Designing a minibinder for an AraC-family regulator from Burkholderia

How can a small helical protein cover a surface that mixes oily side chains with polar and charged ones? That is the problem posed by this site on an AraC-family transcriptional regulator from Burkholderia. Leucines and aromatic rings lie among asparagines, a histidine and several arginines, and burying a polar group generally carries a cost unless it finds a new partner.

Target sequence: MQLGISRRTVQYAFNDTLNLNPIAYLRAVRLNHVRRELRLGGPVTSAATKWGFWHLSSFAQDYRAMFGELPSATARRYAHREA

Starting binder, 64 residues in three helices: MISKELREEVKKELKEIFKVKRKLAIERYKDSDPELKKQVIRIYKAAENPDDETVDQFLKYNKQ

The predicted pose of the binder on its target:
């Protein structure tokens, strides 16, 4: 059940936001794919580089901001998982 | 607040937007280094088909 907000209104707000900040959306996509690779046991540096992150300290800060933990912590948690 | 149906509509919109952007990126980078071309295509293809978590994170980030 809706809270009085129409589907069309949400679509307009989303399209406006996407047009204003496509870089933020692309970054979120890239960070999520990095995390997926870490969960499969992939090395942090390889995953970050594959998804276009050139400066690892900046990447780590962005990753932590989105996921609440450093990429090394994710990788360590899934280290026993076979690739 | 985002329902499952609105999430799926958002994914459909993203797919159409980035399908076009991917085609434009292929043309823009056609003479670039092969590894850069692969990376750009990979990124745009991923943006075309986001998972639910990515959509939710993006929409929450832009919520007031």

Nothing here is measured: all structures and outcomes are computed predictions. Each mutant is made from the incumbent, the best design so far, and compared with it. Residues belong to the binder unless identified as the target's.

1. Should L24->E go into the affinity-maturation round? It is optional, since predicted binding seems unaffected. Neither leucine nor glutamate at this helix 1 position keeps a steady contact with the target, which may explain the indifference. Y44 picks up a contact with target L26, but the starting design remains the incumbent.

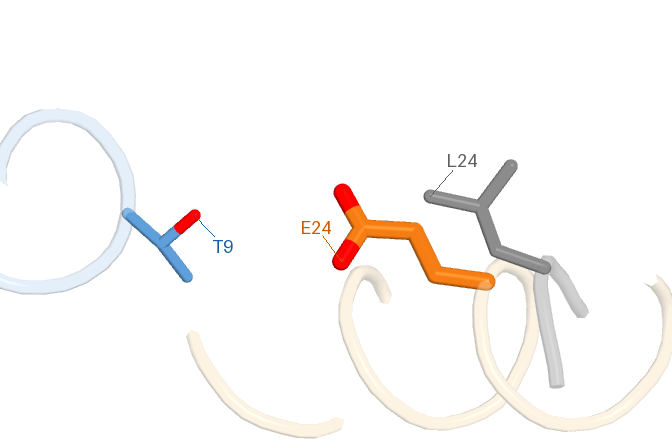
L24->E near target T9, with the old side chain gray, the new one orange and target residues blue. Throughout, dashed lines are the polar contacts of just the one model drawn; the description keeps to bonds found in a majority of the models.

2. Is binding lost with I17->V/R42->Y/A46->P? Yes, predicted binding declines steeply. In the incumbent's helix 2, R42 hydrogen-bonds to the backbone of target K50, and A46 rests against target H33 and W51, while I17 in helix 1 only grazes the surface. The mutant cannot be placed reliably, so its contacts are unknown. Proline may disrupt helix 2, though its effect is not isolated.

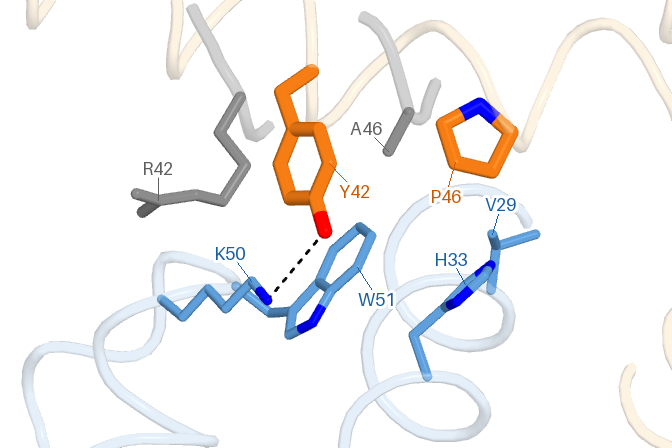
R42->Y/A46->P with target V29, H33, K50 and W51.

3. Does E9->K/Y29->V/K38->E improve, impair or maintain binding? It is predicted to improve it, and this mutant becomes the incumbent. In helix 1, K9 lies against target L18, where E9 had no lasting contact. Positions 29 and 38 stay off the interface. E13, K21 and Y44 gain contacts with target L18, P22 and L26 respectively, while V10 leaves target F14. Helix 1 may be better seated, but no single edit can take the credit.

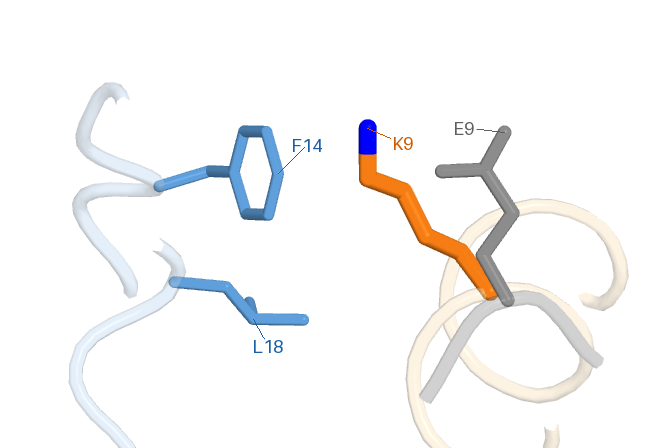
E9->K with target F14 and L18, the old binder laid onto the new pose.

4. Would the F58->Y mutant bind less well than the incumbent? No, it is expected to bind far better, and the edit is carried forward. The ring in helix 3 still sits against target L20, A24 and Y25, and now also hydrogen-bonds to the backbone of target N21. The added hydroxyl plausibly supplies a polar anchor at no cost in packing. E53 also gains a hydrogen bond to target N32.

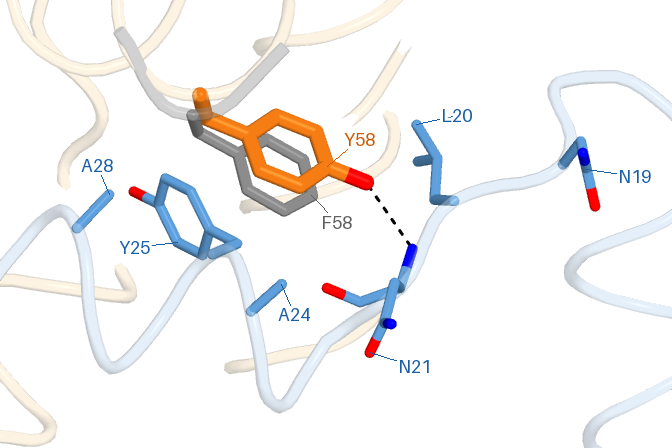
F58->Y with target L20, N21, A24 and Y25.

5. Is V10->F/Q39->S/Y58->V an upgrade or a downgrade? A large downgrade in predicted binding. V58 loses both the hydrogen bond to target N21 and the contact with target A24. F10 adds target L18, while S39 in helix 2 bonds to the backbone of target K50 in place of target T49. Removing the tyrosine is a likely cause, although the other edits may contribute.

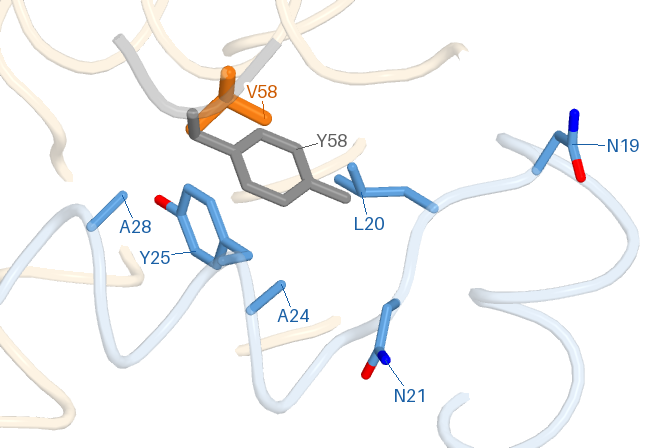
Y58->V with target L20, N21, A24 and Y25.

6. Should F18->M/R42->Q/A46->Y be taken into affinity maturation? No, it seems to undermine modelled binding severely. Q42 keeps target W51 but gives up the backbone hydrogen bond to target K50. M18 still meets target P22, Y25 and L26, and Y46 still meets target H33 and W51. Any benefit from removing the like charge beside target K50 is apparently outweighed, perhaps by the lost bond or by poorer fit at positions 18 and 46.

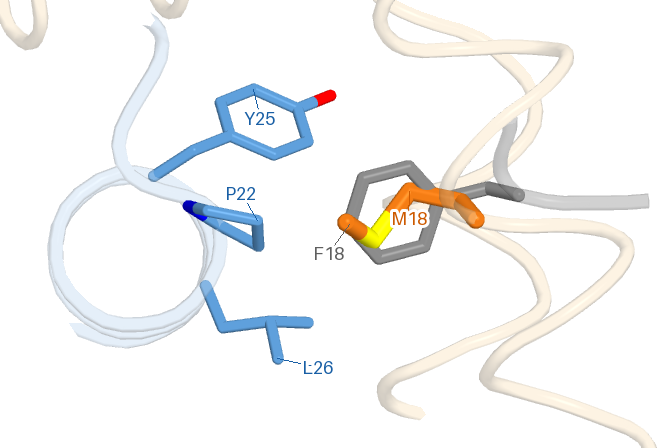
F18->M with target P22, Y25 and L26.

7. Is binding lost with I17->E/E53->Y/Q57->Y? Yes, computed binding declines. In helix 3, position 53 trades salt bridges with target R35 and R36, and a hydrogen bond to target N32, for packing against target M66 and F67 and a backbone bond to the former. Y57 exchanges target F67 for target A28, and E17 meets target L18 instead of target P22. Lost charge pairing may matter, but the whole binder shifts, obscuring the cause.

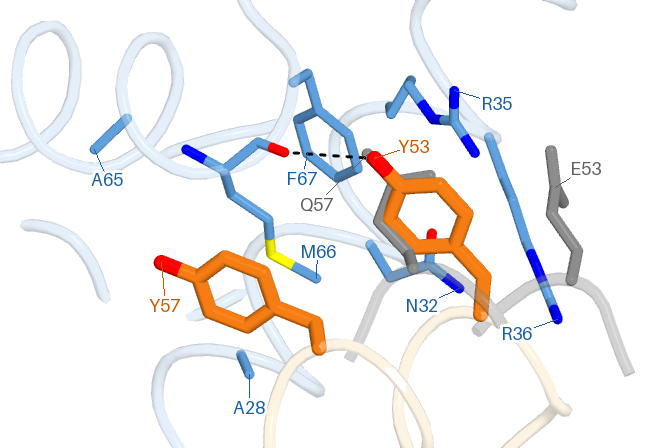
E53->Y/Q57->Y with target A28, N32, R35, R36, M66 and F67.

8. Is T54->Y likely to improve, impair or maintain binding? The prediction is that it impairs it. T54, in helix 3, fits against target A28 and V29 and hydrogen-bonds to target N32. Tyrosine instead leans on target N32 and H33 without that bond, and E53 loses its own bond to target N32. The ring is probably too long to put its hydroxyl where threonine does.

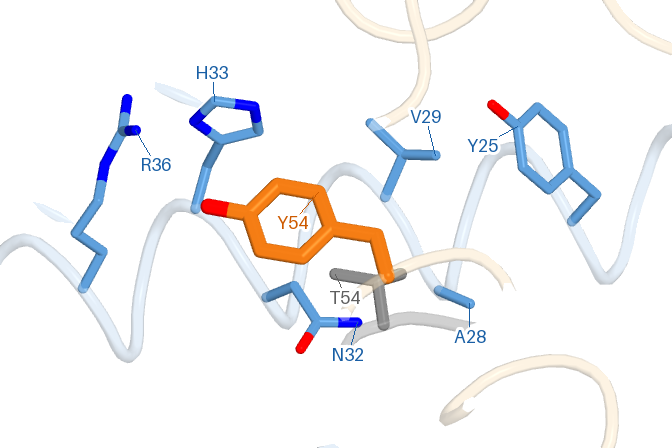
T54->Y with target A28, V29, N32 and H33.

9. Would L14->V/E16->L/F18->H bind less well than the incumbent? Yes, far less well in the prediction. L14 and F18 together cover target L20, P22, Y25 and L26, whereas V14 and H18 reach only target Y25. Position 16 stays clear of the interface. Smaller or more polar side chains seem to loosen helix 1 from this hydrophobic patch, and E13 and K21 lose contacts too.

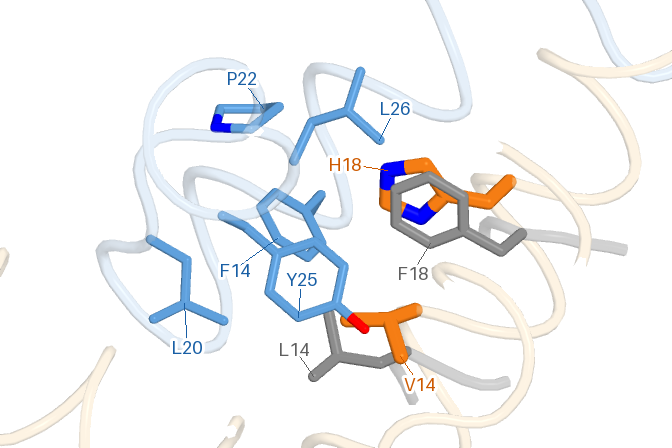
L14->V/F18->H with target L20, P22, Y25 and L26.

10. For binding, is L14->I/L24->E/A46->E an upgrade or a downgrade? It is modelled as a major downgrade. I14 loses target L20, and E24 remains away from the target. E46 keeps its neighbours and adds a hydrogen bond to target H33, which does not rescue the mutant. Partly burying a carboxylate could be costly, but the change at position 14 could also account for the result.

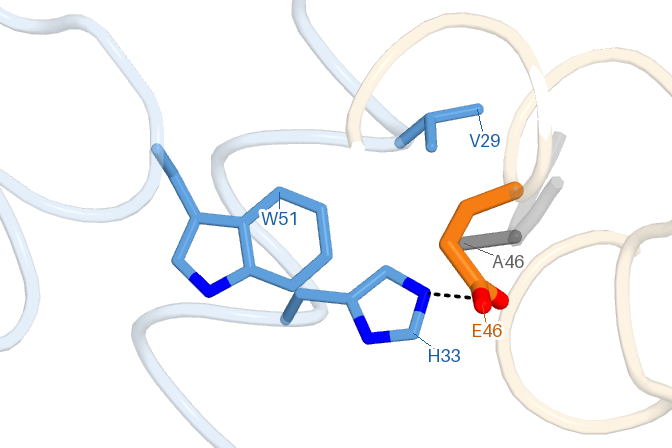
A46->E with target V29, H33 and W51.

11. Does E13->K belong in the affinity-maturation round? It is optional, as predicted binding is about the same, and the incumbent stays. E13 in helix 1 lies along target L18 and L20, while lysine merely brushes the latter. Neither this packing nor the sign of the charge appears to count for much.

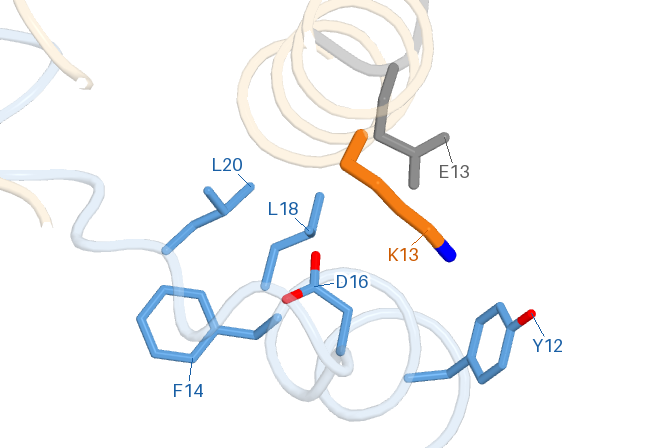
E13->K with target D16, L18 and L20.

12. Does L6->R/I17->V/A46->V cost any binding? Yes, binding is predicted to decline. In helix 1, R6 gives up a faint contact with target L18, and V17 scarcely reaches target P22, where isoleucine made firm contact. V46 adds target V29 to target H33 and W51. Thinner packing on helix 1 or crowding at position 46 could be responsible.

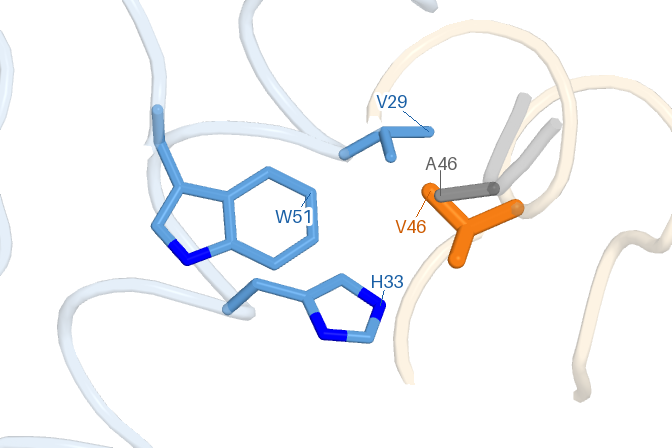
A46->V with target V29, H33 and W51.

13. Does L14->M/K21->T/Y61->A improve, impair or maintain binding? It likely impairs it, as computed. M14 keeps leucine's partners and adds target P22, while T21 leaves that proline for target T9 and V10. A61 in helix 3 no longer reaches target M66. Q39, Y44 and E53 also lose interactions, suggesting a cost spread across the interface that cannot be assigned to one edit.

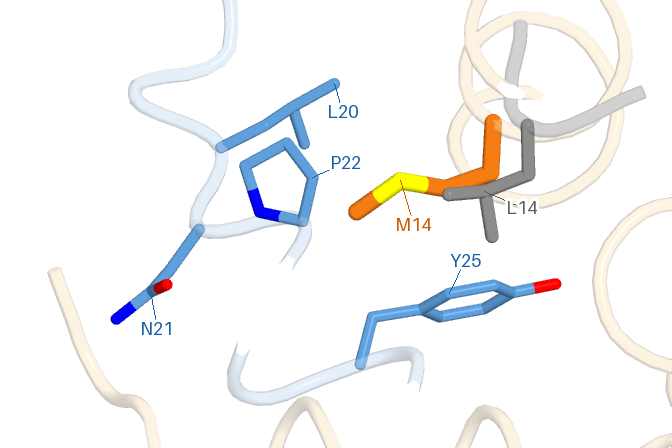
L14->M with target L20, N21, P22 and Y25.

14. Would the T54->M mutant bind less well than the incumbent? Yes, it is expected to bind much less well. Methionine retains contact with target A28, V29 and N32 but loses the hydrogen bond, and K9, E13 and I43 shed contacts elsewhere. Together with T54->Y, this suggests that the position needs a small side chain that can bond to target N32.

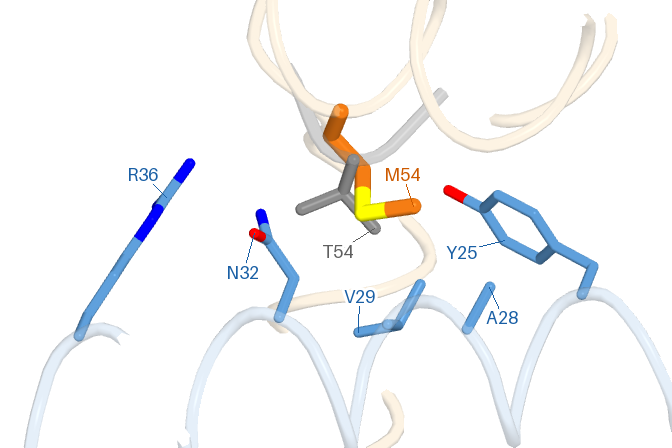
T54->M with target A28, V29 and N32.

15. Is Y44->F/A47->Y/P50->K an upgrade or a downgrade? A severe predicted downgrade. In the incumbent, Y44 touches target L26, A47 makes a backbone hydrogen bond with target Y25, and P50, in the loop after helix 2, rests on that same tyrosine. No trustworthy arrangement emerges for the mutant, so contacts cannot explain the result. Crowding at position 47 and a looser loop are both possibilities.

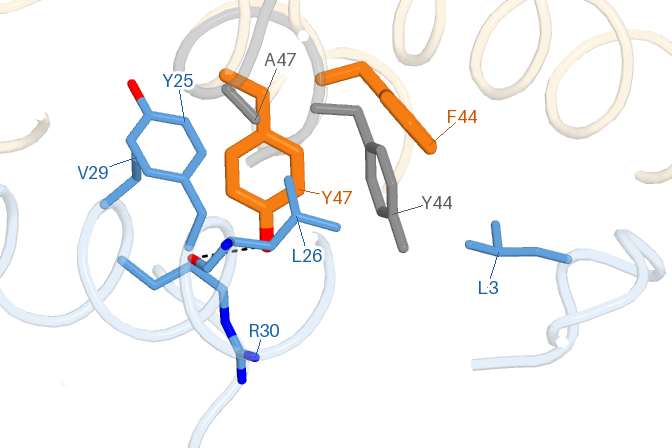
Y44->F/A47->Y with target Y25, L26, V29 and R30.

16. Should N62->Y go into the affinity-maturation round? It is optional; modelled binding seems unchanged, and the edit is not kept. Near the end of helix 3, asparagine skims target N21 and A24, while tyrosine settles against target N21. Extra contact at this edge apparently adds little.

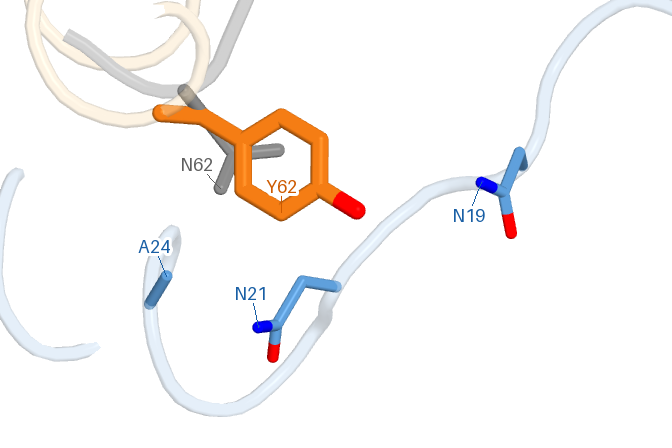
N62->Y with target N19, N21 and A24.

17. Is binding lost with E13->N/E53->L/Y61->T? Yes, predicted binding declines. L53 forfeits the salt bridges to target R35 and R36 and the hydrogen bond to target N32. N13 loses target L18, and T61 hardly reaches target M66. Since position 13 tolerates lysine, and the mutant with tyrosine at 53 also fares worse, the missing carboxylate at 53 is a reasonable suspect.

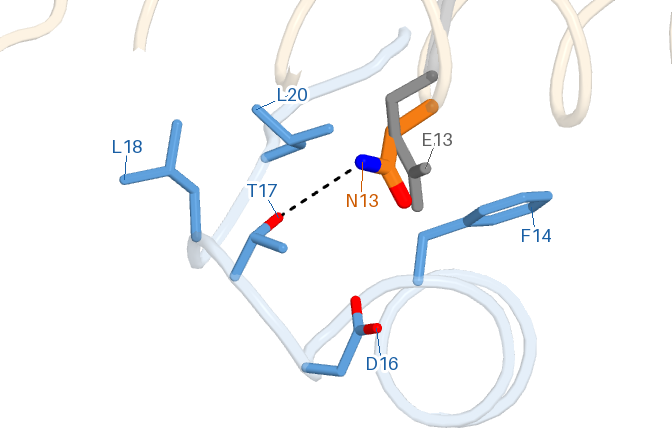
E13->N with target D16, T17, L18 and L20.

18. Will L14->I improve, impair or maintain binding? It is predicted to impair it greatly. Isoleucine keeps target Y25 but loses target L20. Although I17 picks up that leucine, E13, I43 and E53 all lose interactions. The two side chains are isomers, so shape is the likely issue: branching next to the backbone seems to fit poorly here. This edit could suffice to explain mutant 10, and the valine in mutant 9 branches the same way.

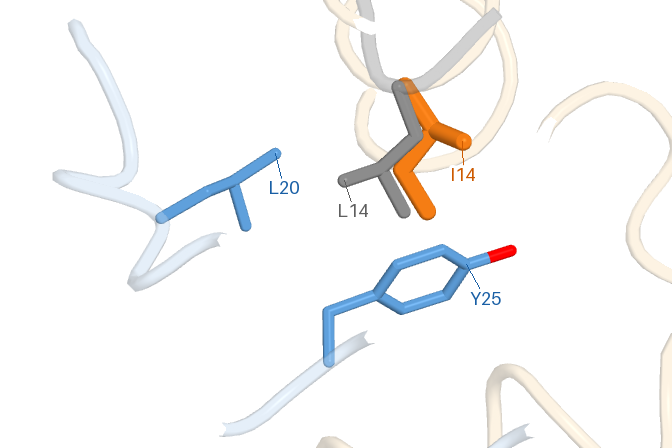
L14->I with target L20 and Y25.

19. Would V10->A/Q57->L/Y61->A bind less well than the incumbent? No, it is predicted to bind better, and all three edits are kept. L57 retains target F67 and exchanges target M66 for target N32. A10 and A61 only graze their former partners, while L6 settles on target L18 and K9 hydrogen-bonds to the backbone of target D16. Leucine may suit the aromatic neighbour, or the alanines may allow closer seating; the edits are not separated.

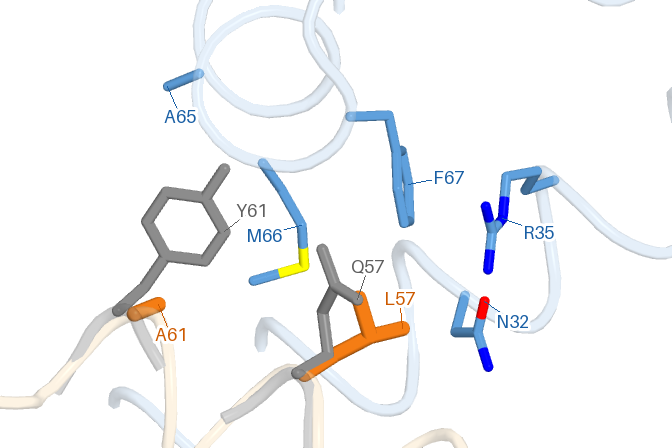
Q57->L/Y61->A with target N32, R35, M66 and F67.

Mutant 19 is the best design overall, with a confidently modelled interface and far better predicted binding than the start. It carries E9->K/V10->A/Y29->V/K38->E/Q57->L/F58->Y/Y61->A.

Final sequence: MISKELREKAKKELKEIFKVKRKLAIERVKDSDPELKEQVIRIYKAAENPDDETVDLYLKANKQ

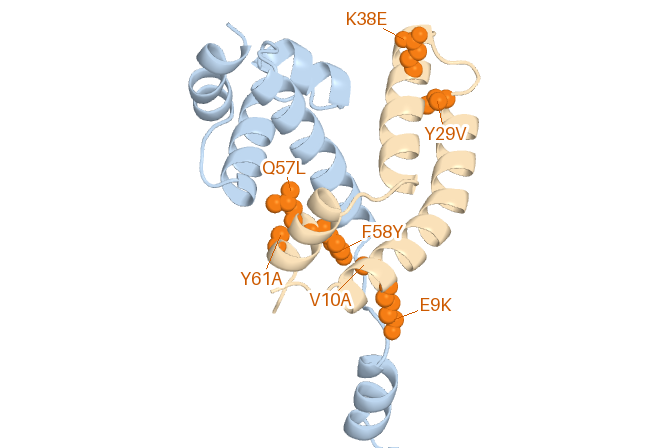
The whole final complex, with the target pale blue, the binder pale orange and side chains that differ from the start as orange spheres.

What does this target want from a binder? The predictions favor closely fitted hydrophobic side chains over target L20, P22, Y25 and L26, secured by well-placed hydrogen bonds. Single edits give the firmest evidence: leucine at 14 to span target L20 and Y25, threonine at 54 to bond to target N32, and tyrosine at 58 to combine ring packing with a bond to the backbone of target N21.

Less directly, combined edits favor isoleucine at 17 and phenylalanine at 18 on the hydrophobic patch, arginine at 42 reaching the backbone of target K50, and alanines at 46 and 47. They also favor glutamate at 53, which in the final design pairs with target R35, R36 and R39, and possibly leucine at 57 beside target F67. Positions 13, 24 and 62 tolerate the single edits tried.

The predictions argue against early branching at 14, bulk at 54 and, more tentatively, larger residues or proline at 46, a ring at 47 and loss of the charge at 53. They give little reason to add contacts at the expense of existing packing and hydrogen bonds.